A loop methionine stands out in this site on a bacterial restriction endonuclease subunit S: it lies against a tryptophan of the starting design, a 65-residue minibinder that meets the target with two helices. All the structures and changes in binding described here come from computation, and none from experiment.

Target sequence: MFGNPVSNNKGWNTLPIKDVAPESPSIEKQTGKVWILNLDMIESNTGKVVEKVFENDSNLLSVAPFDEGNVLYSKLRPYLNKVVIPDGKGYATTELVPLRPNQELLNLTFFSHLLRGDDFVTYANSISTGTKMPRMPLNDLRKFQCILPPIEKQNEFEEIAHQADKS

Starting binder: ETERERNIRIVRRRLDNTKEWLEDFKADDAAAGEDGTPESKEFTQKFRNDVALFQGMLARLLAAQ

Predicted starting complex, target first:
Amino acid sequence: MFGNPVSNNKGWNTLPIKDVAPESPSIEKQTGKVWILNLDMIESNTGKVVEKVFENDSNLLSVAPFDEGNVLYSKLRPYLNKVVIPDGKGYATTELVPLRPNQELLNLTFFSHLLRGDDFVTYANSISTGTKMPRMPLNDLRKFQCILPPIEKQNEFEEIAHQADKS
Amino acid sequence: ETERERNIRIVRRRLDNTKEWLEDFKADDAAAGEDGTPESKEFTQKFRNDVALFQGMLARLLAAQ
Repeated sequence: MFGNPVSNNKGWNTLPIKDVAPESPSIEKQTGKVWILNLDMIESNTGKVVEKVFENDSNLLSVAPFDEGNVLYSKLRPYLNKVVIPDGKGYATTELVPLRPNQELLNLTFFSHLLRGDDFVTYANSISTGTKMPRMPLNDLRKFQCILPPIEKQNEFEEIAHQADKS
Repeated sequence: ETERERNIRIVRRRLDNTKEWLEDFKADDAAAGEDGTPESKEFTQKFRNDVALFQGMLARLLAAQ
């Protein structure tokens, strides 16, 4: 149990997201059949992709590449709570921010669950701009002080989360 | 439905949603007086690029018969 990660009521050490999980799209060239992922393909609250669409010609893509080391955070309509760790490589449309945790400090699964947690979703929604299309301001995302419990505790959390997914 | 028909349905829905998001974003920025800012123009252009992506995908799916 890590407490409230927004208020940091347990007093964990922190680093801003821009430092510990910067926006870092994949640098790998993708050819052939490429996965296109947008917000509509992600299930709210669960971290699951529910639809996949592929395109056969990567030269027609002008979107952000991603890989399995990313957490894709949707900055649009934060109340929908759409965050995913991709299970392959692809290209994400504009609304998805490809964050890359430094896994020496920040476990990928732990970070995904932090961003999907009620406290963070409430925070993101409270600072959103726009009425018809509320959006999380990127600068506030980058400056967010991400809690950094000991990596061993984060890894224990990941094991528990994987067991819960099986039931 | 065939896989081609399914993909057309999915891509058409995503195209329609992306156009709606673009218009909602523009309306919000206009209401806030921000529709002329460099940040608003950049984000709007990124959404237009997404619309073009899905338009191209749809056109290729329709042409593949």

Each trial makes substitutions in the working design, meaning the best binder so far.

## Trial 1: Arg14

On the binder's first helix, Arg14 hydrogen-bonds to target Asn38, rests against Met41 and forms a salt bridge with Glu51. What does R14F do?

Predicted affinity is essentially unchanged, so Arg14 stays. The phenyl ring lies across target Asn38, Asp40, Met41 and Val53, and this broader packing may repay the loss of the polar bonds.

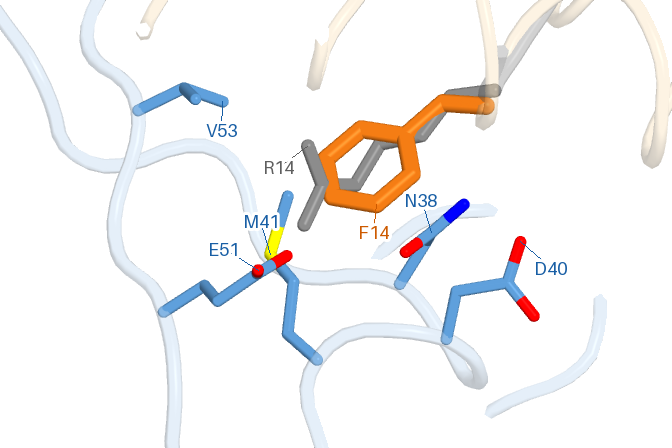
R14F beside target Asn38, Asp40, Met41, Glu51 and Val53, with the old side chain gray, the new one orange and target residues blue. Throughout, dashed lines are the polar contacts of just the one model drawn; the text counts only contacts that most of the models share.

## Trial 2: Lys46 and Met57

On the second helix, binder Lys46 touches target Thr94 and hydrogen-bonds to it through its own backbone, while binder Met57 covers target Ile36, Val53 and Glu55. How do K46E and M57Y fare together?

Predicted affinity decreases, and neither is kept. Glu46 pairs with target Lys75, and Tyr57 hydrogen-bonds to the backbone of target Phe54. However, target Ile36 loses contact with binder positions 54 and 57. Lost hydrophobic packing may outweigh the new polar bonds, though neither substitution can be blamed alone.

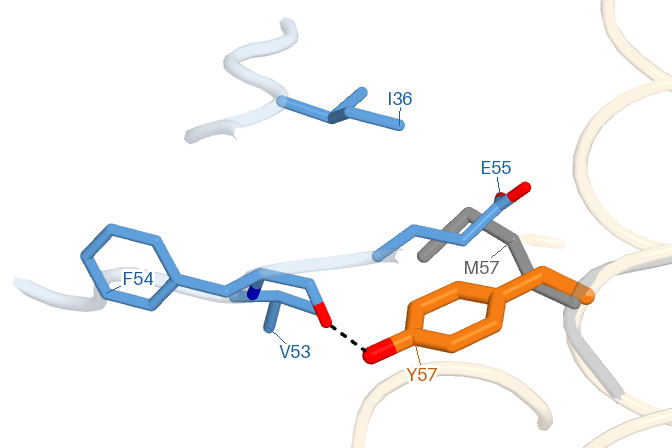
M57Y beside target Ile36, Val53, Phe54 and Glu55.

## Trial 3: Arg14 and Arg60

Binder Arg14 bonds to target Asn38 and Glu51, and binder Arg60, late in the second helix, pairs with target Glu55. What follows from R14K and R60K, which preserve both charges?

The pair decreases predicted affinity and is dropped. Both salt bridges survive, but Lys14 touches target Asn38 without hydrogen-bonding to it. Lysine's amine may be a poor stand-in for arginine's broad guanidinium group at either position.

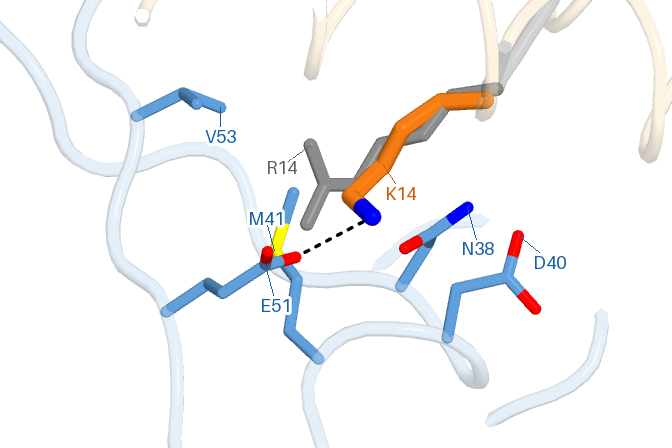
R14K beside target Asn38, Asp40, Met41 and Glu51.

## Trial 4: Asp28 and Arg60

Late in the first helix, binder Asp28 sits by target Gly130 and hydrogen-bonds to the backbone of Thr131, Lys132 and Met133. Binder Arg60 pairs with target Glu55. What happens with D28L and R60L?

Predicted affinity decreases sharply, and the working design stands. The variant has no reliably modelled placement, so its contacts are unknown. Leucine can supply neither the hydrogen bonds nor the salt bridge, and either loss could contribute.

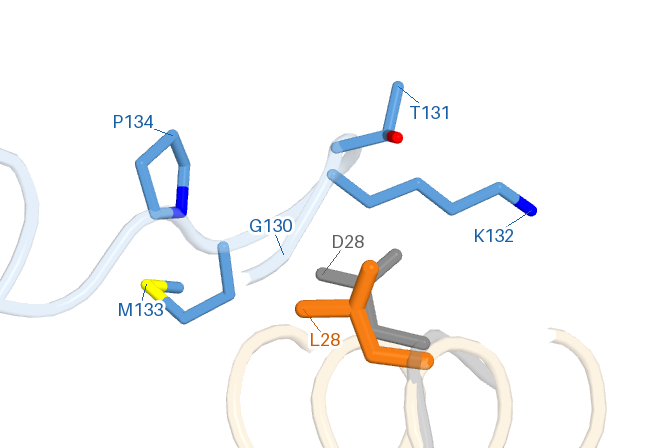
D28L laid onto the earlier design's pose, beside target Gly130 through Pro134.

## Trial 5: Asp28 and Phe43

Binder Asp28 holds that same target loop, while Phe43, on the binder's second helix, contacts target Lys75, Leu76, Thr94 and Arg135. What is the effect of D28T with F43Y?

The result is a decrease in predicted affinity, so both are discarded. Thr28 only grazes target Gly130 and Arg135, and Tyr43 meets target Thr94 and Leu138. The vanished backbone bonds are a plausible cause, but the tyrosine may share responsibility.

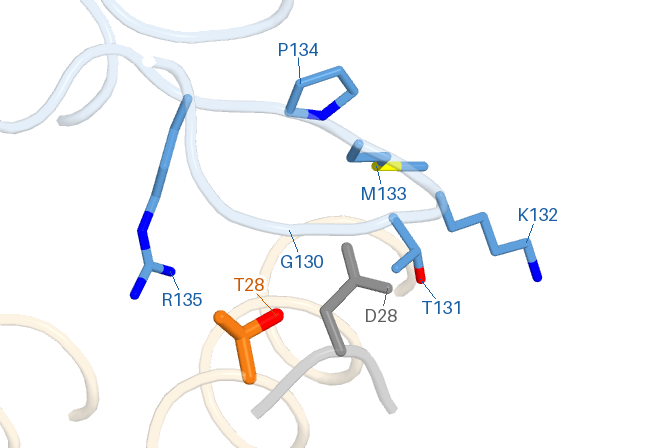
D28T beside the target loop from Gly130 to Arg135.

## Trial 6: Asp28

How does D28Q, made alone, affect a binder whose Asp28 bonds to the backbone of target Thr131, Lys132 and Met133?

Predicted affinity decreases, and Asp28 remains. Gln28 touches only target Gly130. Backbone NH groups are good partners for a compact, negatively charged carboxylate, and a longer, neutral amide probably fits this loop less well.

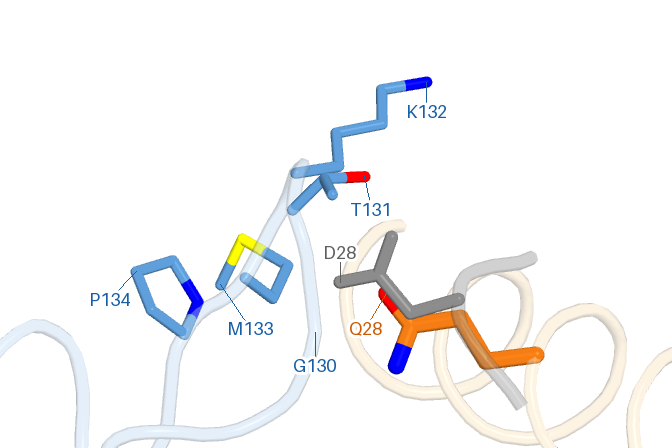
D28Q beside target Gly130, Thr131, Lys132 and Met133.

## Trial 7: Asp50

In the second helix, binder Asp50 lies against target Thr93 and hydrogen-bonds to the backbone and side chain of Thr94, near the like charge of Glu95. What does lengthening it with D50E do?

It decreases predicted affinity and is not retained. Glu50 makes the same contacts, so these do not explain the result. Binder Lys46 does lose its backbone bond to target Thr94, which may mean the extra length disturbs the helix's seating.

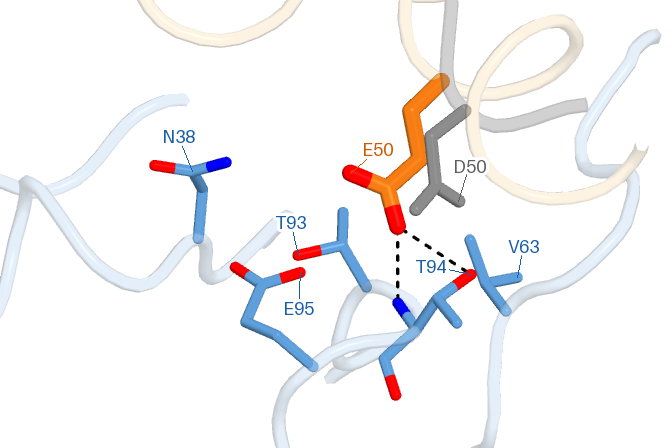
D50E beside target Thr93, Thr94 and Glu95.

## Trial 8: Asp24

Binder Asp24, on the first helix, forms a salt bridge with target Arg77 and leans on Lys132 and Met133. How does the design respond to D24L?

Predicted affinity increases, and D24L enters the working design. Leu24 gives up the salt bridge but still contacts target Lys132 and Met133. Binder Phe25 now reaches target Leu76 and Met133, and binder Ala27 meets target Lys132. Better nonpolar packing may outweigh the lost polar bonds, which include that between binder Asp29 and target Arg135.

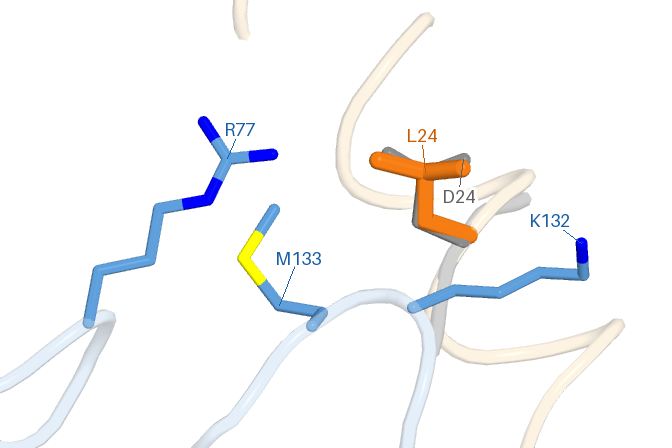
D24L beside target Arg77, Lys132 and Met133.

## Trial 9: Asp28

With Leu24 a turn away, binder Asp28 still bonds to the backbone of target Thr131 through Met133. What comes of D28S?

A large decrease in predicted affinity follows, leaving the working design as it was. Ser28 bonds to the backbone of target Lys132 only. A small hydroxyl apparently cannot span the loop as the carboxylate does.

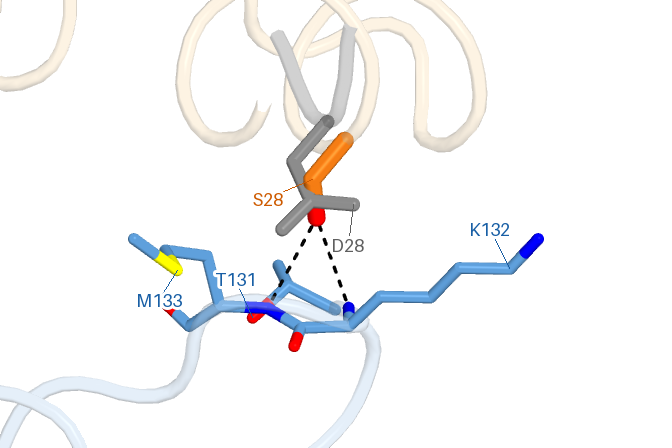
D28S beside target Thr131, Lys132 and Met133, with the old binder laid onto the new pose.

## Trial 10: Arg13 and Lys46

Binder Arg13, on the first helix, pairs with target Glu51, while binder Lys46 now just brushes target Thr94. What do R13Y and K46M do together?

Predicted affinity decreases steeply, and both are set aside. Tyr13 finds no lasting partner. Met46 settles against target Thr94, but binder Asp50 loses its bond to that threonine's backbone. The cost could come from the missing salt bridge, the rearrangement on the second helix, or both.

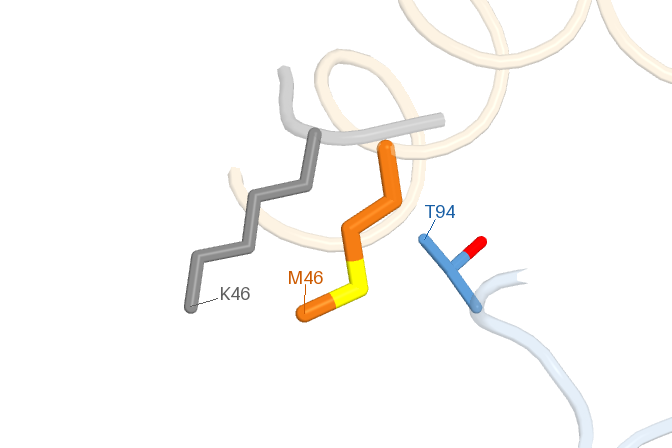
K46M beside target Thr94.

## Trial 11: Arg14

In the working design, binder Arg14 touches target Asp40 and Met41 and pairs with Glu51. What happens when R14S shortens it?

This increases predicted affinity, and Ser14 is carried forward. Its hydroxyl hydrogen-bonds to target Asp40, binder Val11 gains contact with target Val53, and binder Lys46 regains its backbone bond to target Thr94. A small polar residue may let the helix settle more comfortably than a bulky one does.

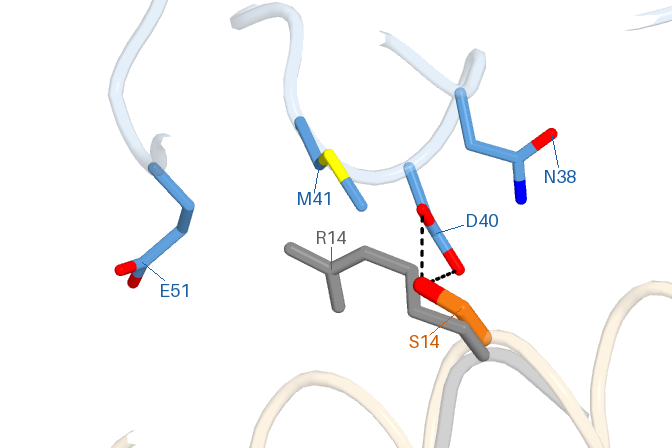
R14S beside target Asn38, Asp40, Met41 and Glu51.

## Trial 12: Phe25

Binder Phe25, on the first helix, now rests only on target Arg135. What does adding a hydroxyl through F25Y change?

Predicted affinity holds about level, and the working design keeps Phe25. Tyr25 hydrogen-bonds to target Glu95 and touches Met133 as well as Arg135. The new bond may merely offset the cost of taking polar groups out of water.

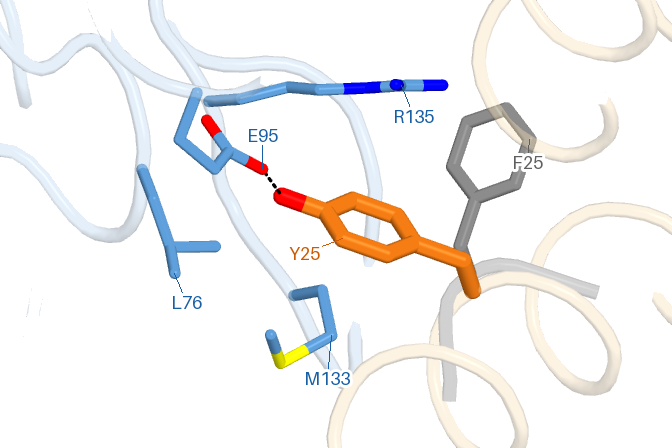
F25Y beside target Leu76, Glu95, Met133 and Arg135.

## Trial 13: Asp28

Binder Asp28 now bonds to the side chain of target Thr131 as well as the loop backbone. How does D28Q fare in a binder carrying Ser14 and Leu24?

Here predicted affinity decreases greatly, and the aspartate stays. Gln28 merely skims target Gly130 through Met133, and binder Leu24 parts from target Lys132. Glutamine has lost the loop bonds in both settings, suggesting that they depend on aspartate's length and charge.

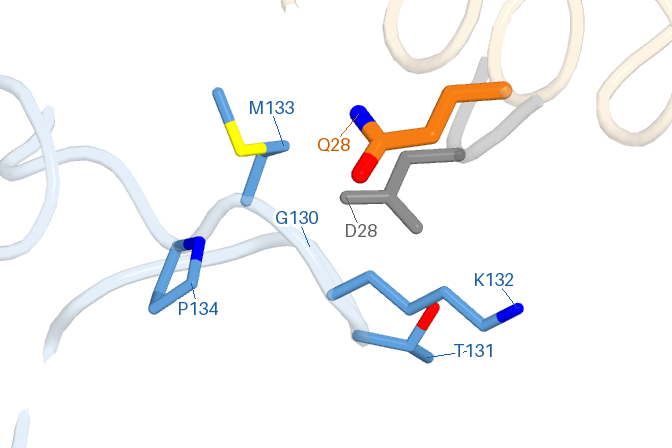
D28Q beside target Gly130 through Pro134.

## Trial 14: Leu24 and Phe43

Binder Leu24 contacts target Lys132 and Met133, and binder Phe43 lies against target Lys75 and Arg135. What results from the reversion L24D combined with F43Q?

Predicted affinity increases, so the working design takes both. Asp24 recovers its salt bridge to target Arg77, and Gln43 hydrogen-bonds to target Lys75 and Thr94. An amide may suit that polar patch better than a phenyl ring. Leucine's earlier advantage makes it tempting to credit Gln43, but F43Q is not tested alone.

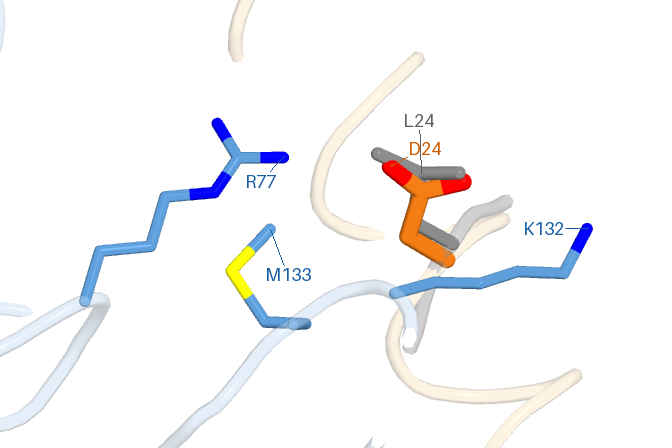
L24D beside target Arg77, Lys132 and Met133.

## Trial 15: Phe25

Binder Phe25 still leans on target Arg135. What does F25M, replacing the ring with a flexible chain, do?

There is no clear change in predicted affinity, and the substitution is not adopted. Met25 reaches target Met133 and Arg135, and that arginine trades its salt bridge with binder Asp29 for one with binder Glu39. Gains and losses seem to cancel.

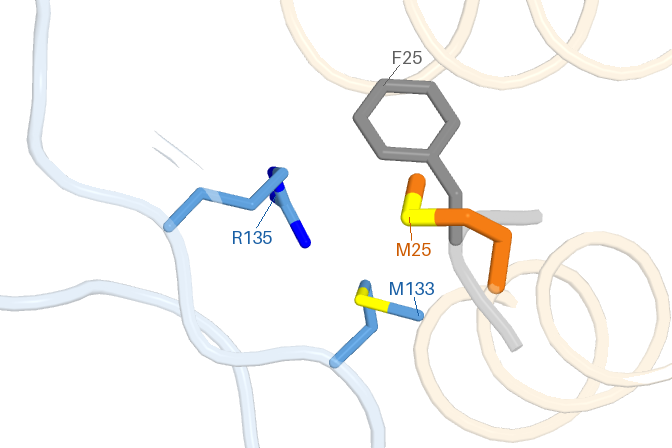
F25M beside target Met133 and Arg135.

## Trial 16: Arg13

Binder Arg13 forms a salt bridge with target Glu51. What follows when R13L removes its charge?

Predicted affinity stays much the same, and Arg13 is retained. Leu13 touches target Asp40, which loses its bond to binder Ser14, while binder Arg9 picks up the salt bridge to target Glu51. A neighbouring arginine can apparently fill in.

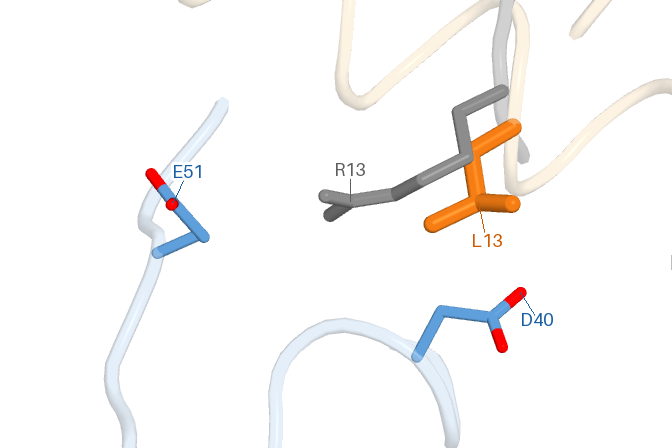
R13L beside target Asp40 and Glu51.

## Trial 17: Ser14 and Phe25

Binder Ser14 hydrogen-bonds to target Asp40, and binder Phe25 contacts target Arg135. How do S14Q and F25M act together?

They decrease predicted affinity and are left behind. Gln14 bonds to target Asn38 instead and presses against Asp40 and Met41, while binder Trp21 loses contact with target Asn38. Met25 again meets target Met133 and Arg135. Since F25M alone is neutral in this design, the likelier cause is glutamine, perhaps through its greater bulk.

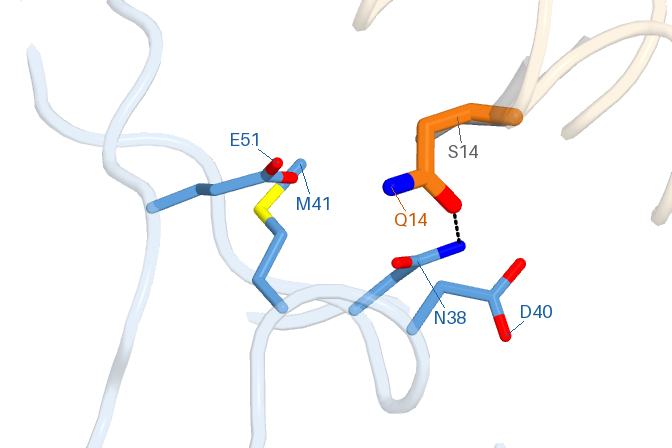
S14Q beside target Asn38, Asp40, Met41 and Glu51.

## Trial 18: Phe25 and Asp29

On the binder's first helix, Phe25 and Asp29 both engage target Arg135, by packing and by a salt bridge respectively. What is the effect of F25Y with D29E?

Predicted affinity increases, and both join the working design. Tyr25 lies against target Met133 and Arg135, whereas Glu29 has no persistent target contact. Binder Trp21 gains target Leu76, and binder Gln43 switches a hydrogen bond from target Lys75 to Glu95. These contacts do not clearly explain the gain, and F25Y was neutral only in an earlier design, so the credit cannot be divided.

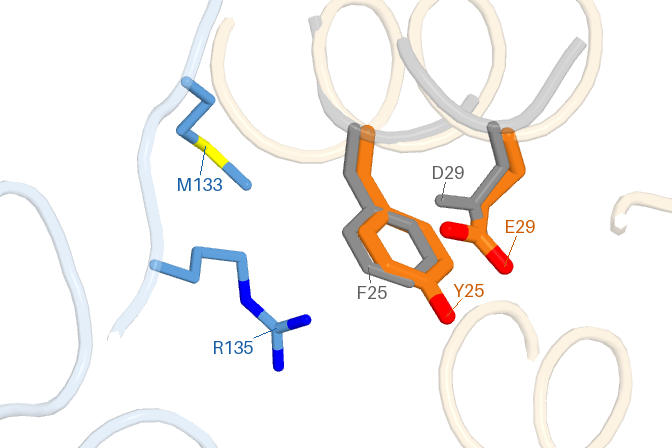
F25Y and D29E beside target Met133 and Arg135.

## The resulting design

The best design overall comes from trial 18. It carries R14S, F25Y, D29E and F43Q, with position 24 back to aspartate. Its predicted affinity is far above that of the starting binder, and its interface is modelled with confidence.

Final binder: ETERERNIRIVRRSLDNTKEWLEDYKADEAAAGEDGTPESKEQTQKFRNDVALFQGMLARLLAAQ

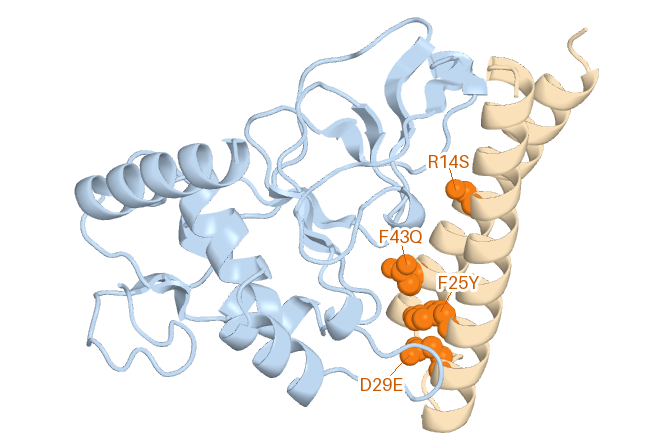
The whole final complex, with the target pale blue, the binder pale orange and the side chains that differ from the start as orange spheres.

## What this target wants

The predictions most clearly favor aspartate at binder position 28, bonded to the backbone of target Thr131, Lys132 and Met133. They also favor aspartate over glutamate at binder position 50, facing target Thr94, and a small hydrogen-bonding residue at binder position 14, facing target Asp40. Glutamine at binder position 43 appears to suit the polar patch around target Thr94, though that evidence comes from a paired substitution.

In the modelled interface, binder Trp21 lies among target Leu39, Leu76 and Met133, binder Phe47 also meets target Met133, and binder Phe54 covers target Ile36. None of these aromatic residues was varied, so their importance is inferred from contacts. Binder arginines at positions 6, 13 and 60 complement target Glu51 and Glu55, although position 13 tolerates leucine. There is also latitude at binder position 25, which accepts phenylalanine, tyrosine or methionine, and at 24, where leucine and aspartate each appear in an improved design.

The predictions argue against replacing binder Asp28, lengthening Asp50 or enlarging Ser14. They also discourage judging a substitution by its salt bridges alone: predicted affinity can increase when one is lost and decrease when one is gained.